# Side-chain swaps in a nanobody against the NrdR ATP-cone domain

The target was the ATP-cone domain of the transcriptional repressor NrdR from Opitutus terrae.

Target sequence: IVVIKRDGRREEFSRDKLLHAVRAACHKRPVDVEQITMLIEDVIDMLEAHYDSEIPSAAIGDAVMQRLRSMDQVAYVRFASVYKEFRDVSE

Starting nanobody, numbered sequentially along the chain: QVQLVESGGGLVQPGGSLRLSCAASGFSFESLDLLYLGWFRQAPGQGLEAVAAINGYVGFTYYADSVKGRFTISRDNSKNTLYLQMNSLRAEDTAVYYCAADELIDAYKKDYELYWGQGTLVTVSS

A model of the two together, with the target as the first chain:
């Protein structure tokens, strides 16, 4: 599965990169590793159900934010602040 | 020492307005380490809900769907104060409102520190 960045660049989808980003958003939050792992698997399952070979990076970010919002509202705002700022300003 | 102090809560009728303030000390709103400033709320027996947030650097904003068009987050860097203008208030907006600041303390360790105010009660009732 290939990720299409906002600027048109292509890169391989990385589960580890996604895990690292979600873990960072959840630092010092009452969210355990199992909750993070299940969120990651849910996101991957959803993306594979809606995309075949190419996934926009925005779709990944949106899927994560949607699930973080239910899991921990602070982690959600933290993730959104990092992803929307960096995605909109630079790559 | 970082402190956040909320004010401006109270009793208001449906359709009314309130302006919440959050005065900060111990850090500057212009700090590049500041990730966001935000308002969160908690109604009795409910979980914590993010209401609105503003990015510390670029002014990027977030609003919960339930408050879009009615609430406005803003800040005054010269007063080191965050605001929440709440218009067209509804019974569902009744909650304790908390000011929050989320700071990046160590970029290498991805270490964040979240600071909270003590909360200010907003009651919307006929």
């Amino acid at each position: 599965i290939v990720v299409i960045k906002r600027d048109g660049r292509r890169e391989e989808f990385s589960r580890d990169k996604l895990l690292h980003a979600v873990r960072a958003a959840c630092h010092k939050r009452p969210v355990d590793v199992e909750q993070i792992t299940m969120l990651i698997e849910d996101v991957i399952d959803m993306l594979e159900a809606h995309y075949d070979s190419e996934i926009p990076s925005a779709a990944i970010g949106d899927a994560v934010m949607q699930r973080l919002r239910s899991m921990d509202q602070v982690a959600y705002v933290r993730f959104a602040s990092v992803y929307k700022e960096f995605r909109d300003v630079s790559e | 020492q970082v402190q956040l102090v909320e004010s401006g809560g109270g009793l208001v009728q449906p359709g009314g307005s309130l302006r919440l303030s959050c005065a900060a000390s111990g850090f500057s709103f212009e700090s590049l380490d500041l990730l966001y400033l935000g308002w969160f709320r908690q109604a009795p027996g409910q979980g914590l809900e993010a209401v609105a947030a503003i990015n510390g650097y670029v002014g990027f904003t977030y609003y919960a769907d339930s408050v879009k068009g009615r609430f406005t987050i803003s800040r005054d860097n010269s007063k080191n104060t965050l605001y929440l203008q709440m218009n067209s208030l509804r019974a569902e907006d009744t909650a304790v409102y908390y000011c929050a600041a989320d700071e990046l303390i160590d970029a290498y360790k991805k270490d964040y520190e979240l600071y909270w105010g003590q909360g200010t009660l907003v009651t919307v009732s006929s």

All structures and outcomes here were computed predictions, untested by experiment.

## 1. D102Y + Y112H

In the binder's CDR3 loop, D102 formed a salt bridge with target R78, while Y112 lay against target H27 and R78 and made a backbone hydrogen bond to K28. The candidate scored far below the starting design, which remained the current lead. It could not be placed reliably, perhaps because both swaps disturbed partners of R78.

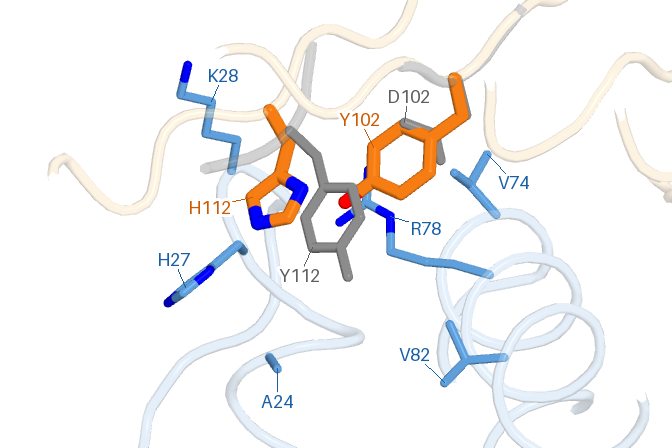
D102Y + Y112H overlaid on the starting pose near target H27, K28 and R78, with old side chains gray, new ones orange and target residues blue. The close-ups each come from a single predicted structure, whose polar contacts are dashed; only those that persist from model to model count as bonds in the text.

## 2. Y36E + K110M

Y36 in CDR1 rested on target helix residues V77, R78 and S81; K110 in CDR3 grazed target H20 and H27. The predicted effect was strongly negative. No dependable binding mode emerged, and burying a carboxylate beside V77 was a plausible cause.

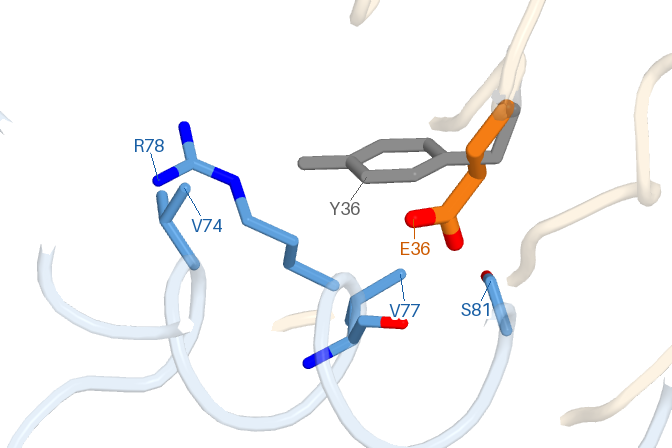
Y36E overlaid on the starting pose near target V77, R78 and S81.

## 3. Y57P + V58W

In CDR2, Y57 brushed target E85 and V58 sat against it. The candidate scored about level with the current lead and was not kept. Neither new residue held a steady contact, suggesting that this loop tip had contributed little.

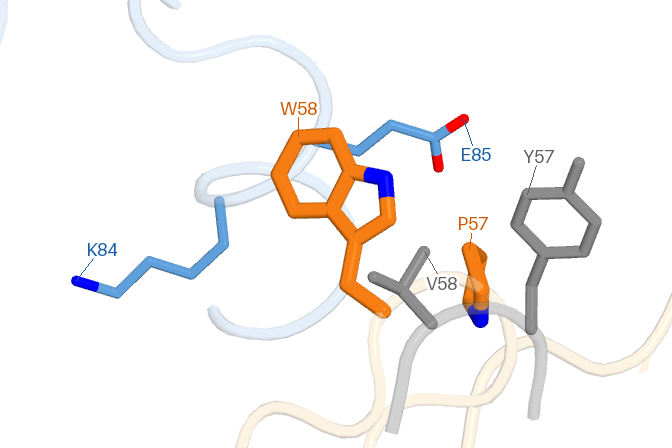
Y57P + V58W near target K84 and E85.

## 4. Y36F + F60S

Binder Y36 covered target V77, R78 and S81, and F60 in CDR2 leaned on target K84. A predicted gain made this candidate the current lead. F36 kept V77 and R78, S60 lightly touched target E85, and binder N55 gained a hydrogen bond to the S81 backbone. Dropping the hydroxyl may have suited a largely nonpolar patch, though neither swap was tested alone.

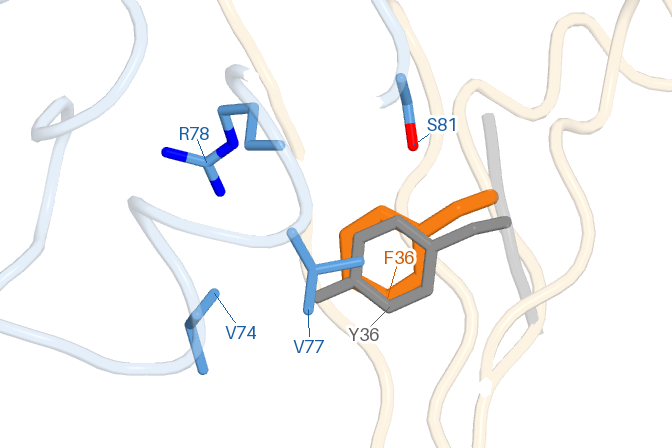
Y36F beside target V74, V77, R78 and S81.

## 5. F36L + T61H

The binder's F36 ring lay on target V77 and R78, while T61 in CDR2 just reached target D88. The result was a large predicted loss. The complex became uncertain; leucine, although hydrophobic, may have been a poor substitute for a flat ring.

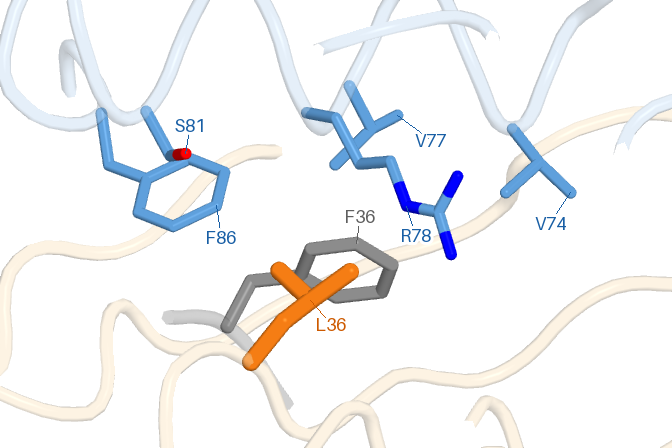
F36L among target V77, R78, S81 and F86.

## 6. F36I + Y62N

Binder F36 again started against target V77 and R78, and Y62 in CDR2 skimmed target K84. This pair scored far below the current lead. No reliable placement was found. Two aromatic rings had gone, and the better-packed F36 seemed the costlier one.

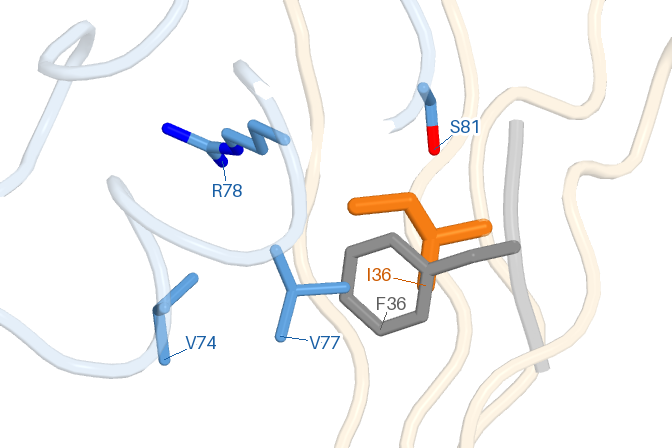
F36I near target V74, V77, R78 and S81.

## 7. V58S + D111E

Binder V58 touched target E85, while D111 in CDR3 hydrogen-bonded to target H27 and formed a salt bridge with K28. The predicted effect was strongly positive, and both swaps entered the current lead. S58 hydrogen-bonded to E85, plausibly a better match for a carboxylate than valine's methyl groups. E111 lay against H27 without aspartate's polar links, so its contacts did not explain the gain.

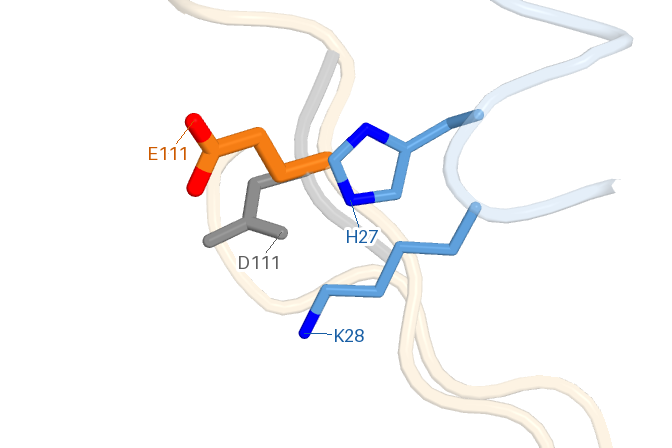
D111E beside target H27 and K28.

## 8. Y112W + L114H

In CDR3, Y112 contacted target H27 and R78, and L114 covered target V74. A large predicted loss followed. The binder's position was left unresolved. Tryptophan may have crowded the tyrosine's site, or histidine may have been too polar for V74.

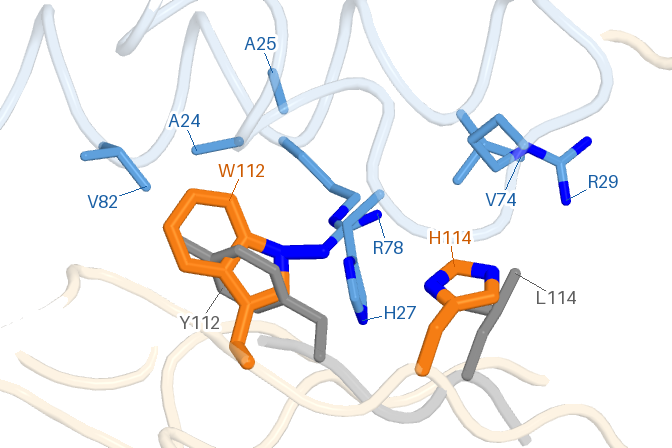
Y112W + L114H near target H27, V74 and R78.

## 9. F36T + E111Q

Binder F36 sat on target V77 and R78, and binder E111 on target H27. The candidate scored far below the current lead. It yielded no trustworthy complex. Glutamine preserved glutamate's shape, so the lost ring was the likelier cause, though the lost charge could also have mattered.

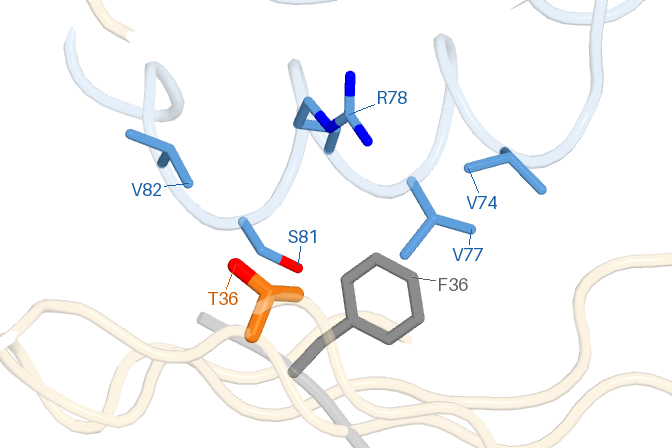
F36T among target V77, R78, S81 and V82.

## 10. S60K + K110W

In the current lead, S60 hydrogen-bonded to target E85 and K110 rested on target A24. The predicted effect was strongly negative. K60 found no lasting partner, whereas W110 met target H20 and A24, and binder Y112 also reached A24. The added packing apparently could not offset the costs, which may have included the missing hydrogen bond.

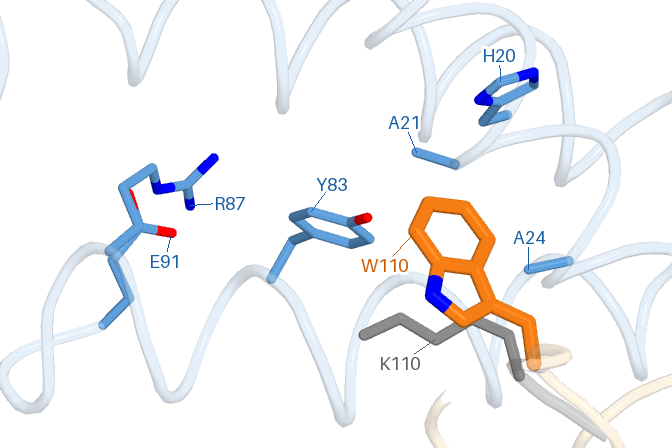
K110W near target H20, A24, Y83 and E91.

## 11. F36V + E111S

These swaps replaced the binder's ring over target V77 and R78 and its glutamate against target H27. The predicted loss was large. With no dependable pose to inspect, one likely explanation was that valine covered too little of the helix.

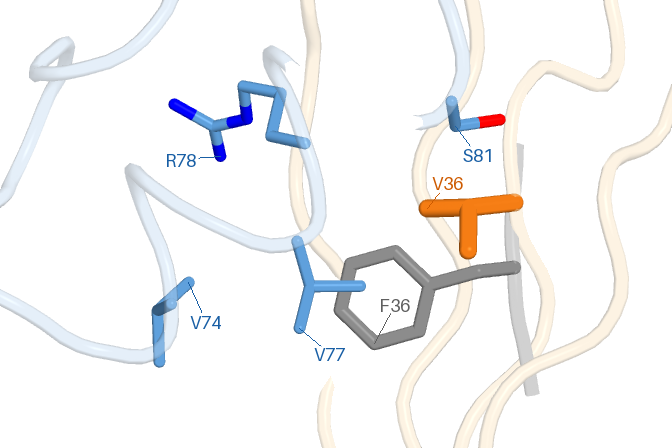
F36V beside target V74, V77, R78 and S81.

## 12. S58Y + E111S

Binder S58 hydrogen-bonded to target E85, and binder E111 touched target H27. This candidate scored below the current lead. Y58 lay against E85 without the hydrogen bond, a possible cost, and S111 still reached H27. Because the complex survived E111S here, the previous candidate's collapse pointed toward F36V.

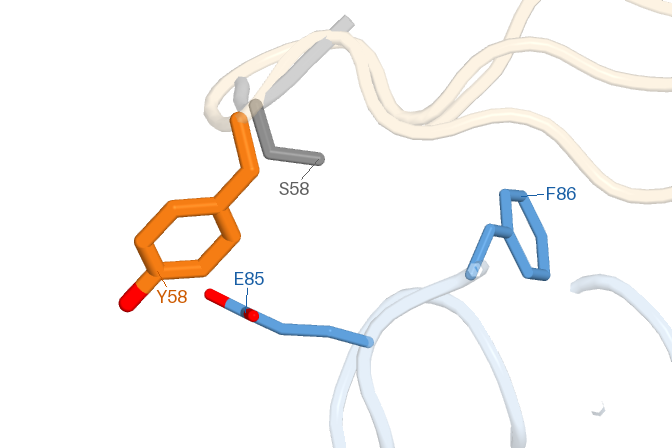
S58Y near target E85 and F86.

## 13. Y57M + D102E

Binder Y57 now leaned on target F86, while binder D102 paired with target R78. Together the swaps brought a large predicted loss. The binding mode became uncertain despite the conserved charge. The salt bridge may have needed aspartate's shorter reach, although removing Y57 could have contributed.

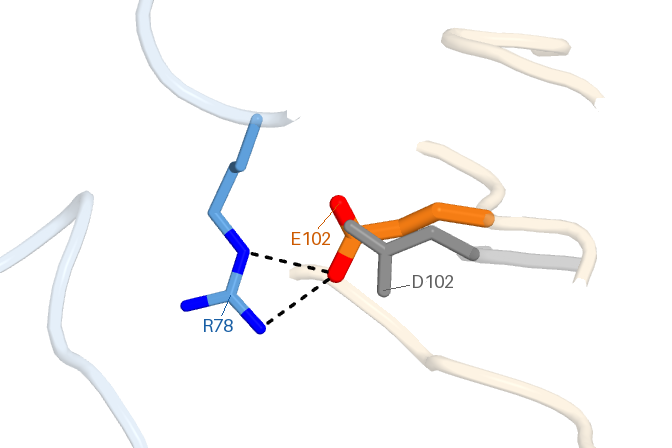
D102E beside target R78.

## 14. L35V + Y62L

L35 in CDR1 pressed on target R78, S81 and V82, and binder Y62 lay against target Y76. The candidate scored above the current lead and replaced it. V35 only grazed those helix residues, while L62 retained Y76. Smaller side chains may have let the binder settle more comfortably, but the contacts alone did not explain the gain.

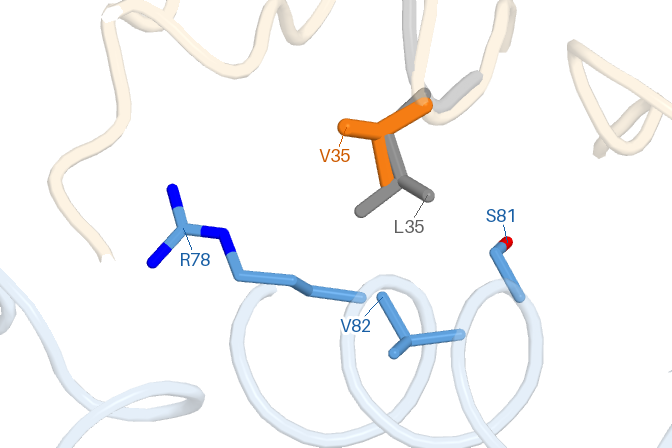
L35V near target R78, S81 and V82.

## 15. S58W + D102W

Binder S58 was now in faint contact with target E85, and binder D102 still bridged to target R78. The predicted effect was strongly negative. No convincing complex formed. Since W58 had been tolerated in candidate 3, suspicion fell on replacing the small acid with a bulky neutral ring.

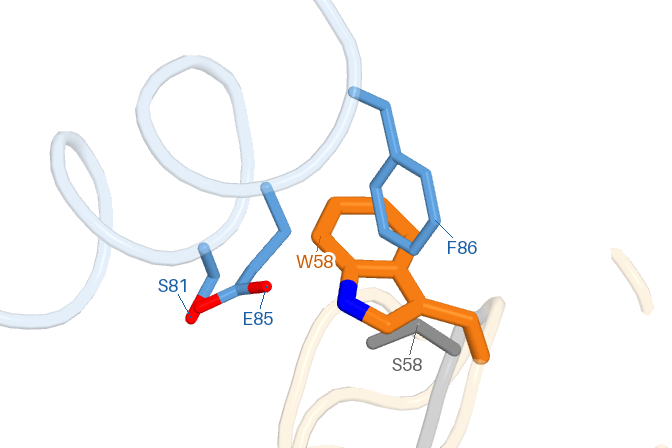
S58W overlaid on the current lead's pose near target S81, E85 and F86.

## 16. K110G + L114I

Binder K110 lay along target H20 and A24, and binder L114 touched target V74. The prediction was essentially unchanged, and the current lead stayed. G110 merely brushed target A24 and H27, while I114 kept V74. The lysine side chain therefore seemed dispensable, and isoleucine an adequate hydrophobic substitute.

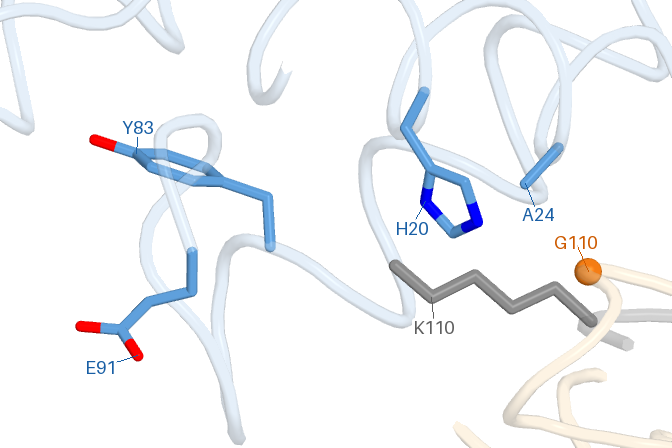
K110G near target H20, A24, Y83 and E91.

## 17. D102G + E111R

Two binder acids were swapped: D102, paired with target R78, and E111, resting on target H27. The candidate scored far below the current lead. Neither replacement held a stable contact, and binder F40, K110 and Y112 lost their packing on target Q73, A24 and H27, respectively. Making CDR3 more positive beside basic target residues probably loosened the wider interface.

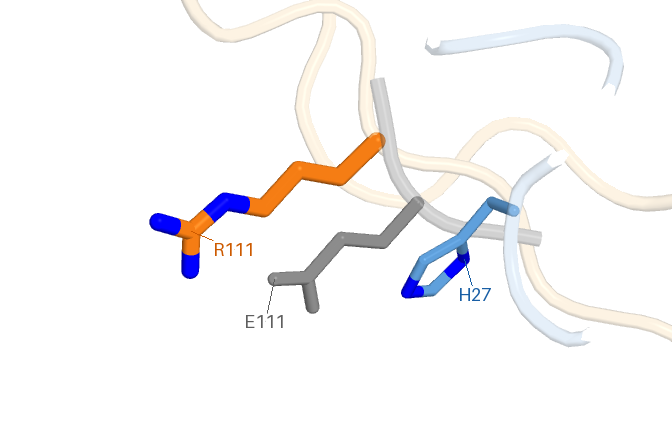
E111R beside target H27.

## 18. F36M + E111N

Binder F36 spanned target V77 and R78, and binder E111 met target H27. The outcome was a predicted loss. M36 kept only V77, and N111 stayed on H27. Binder Y57 gained contacts with target S81 and V82, and binder Y112 with V82. Flexible methionine seemed to fill the ring's place only partly.

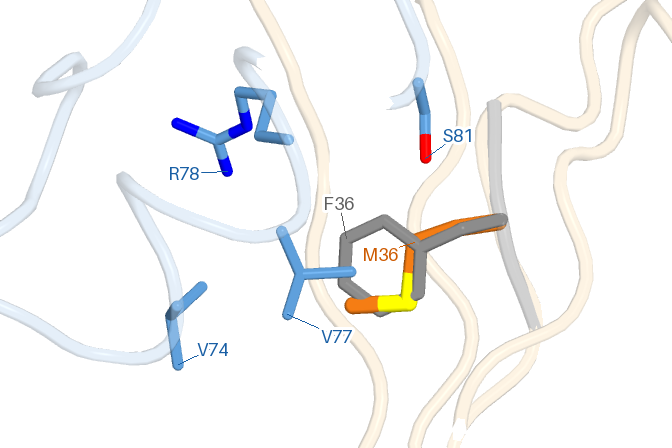
F36M near target V74, V77, R78 and S81.

## What the predictions favored

The best design was candidate 14, which scored far above the start and had a confidently predicted interface. It carried L35V + Y36F + V58S + F60S + Y62L + D111E.

Final sequence: QVQLVESGGGLVQPGGSLRLSCAASGFSFESLDLVFLGWFRQAPGQGLEAVAAINGYSGSTLYADSVKGRFTISRDNSKNTLYLQMNSLRAEDTAVYYCAADELIDAYKKEYELYWGQGTLVTVSS

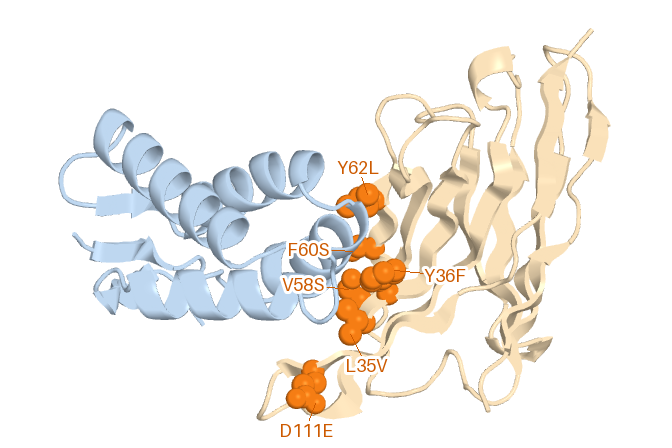
The final complex, with the target pale blue, the binder pale orange and side chains differing from the start as orange spheres.

The predictions favored a binder built around the target helix bearing V74, V77 and R78. They preferred phenylalanine at binder position 36 over V77 and R78, aspartate at 102 paired with R78, and tyrosine at 112 against target A24, H27 and R78. Binder F40, W116 and an aliphatic residue at 114 covered V74, while binder L62 met target Y76.

Polar contacts surrounded this core. Binder D65 and E113 formed salt bridges with target R69 and K28, and binder A50 and N55 made backbone-mediated hydrogen bonds with target Q73 and S81. Serines at binder 58 and 60 were favored near target E85, with S60 holding the final hydrogen bond. Valine at 35 and glutamate at 111 also accompanied gains.

The predictions disfavored losing the ring at 36, replacing D102 or Y112 even with similar residues, and placing positive charge at 60 or 111. Extra contacts alone did not ensure a predicted gain. Because every candidate carried two swaps, these preferences remained inferences, best supported at positions 36 and 102, where the pattern recurred.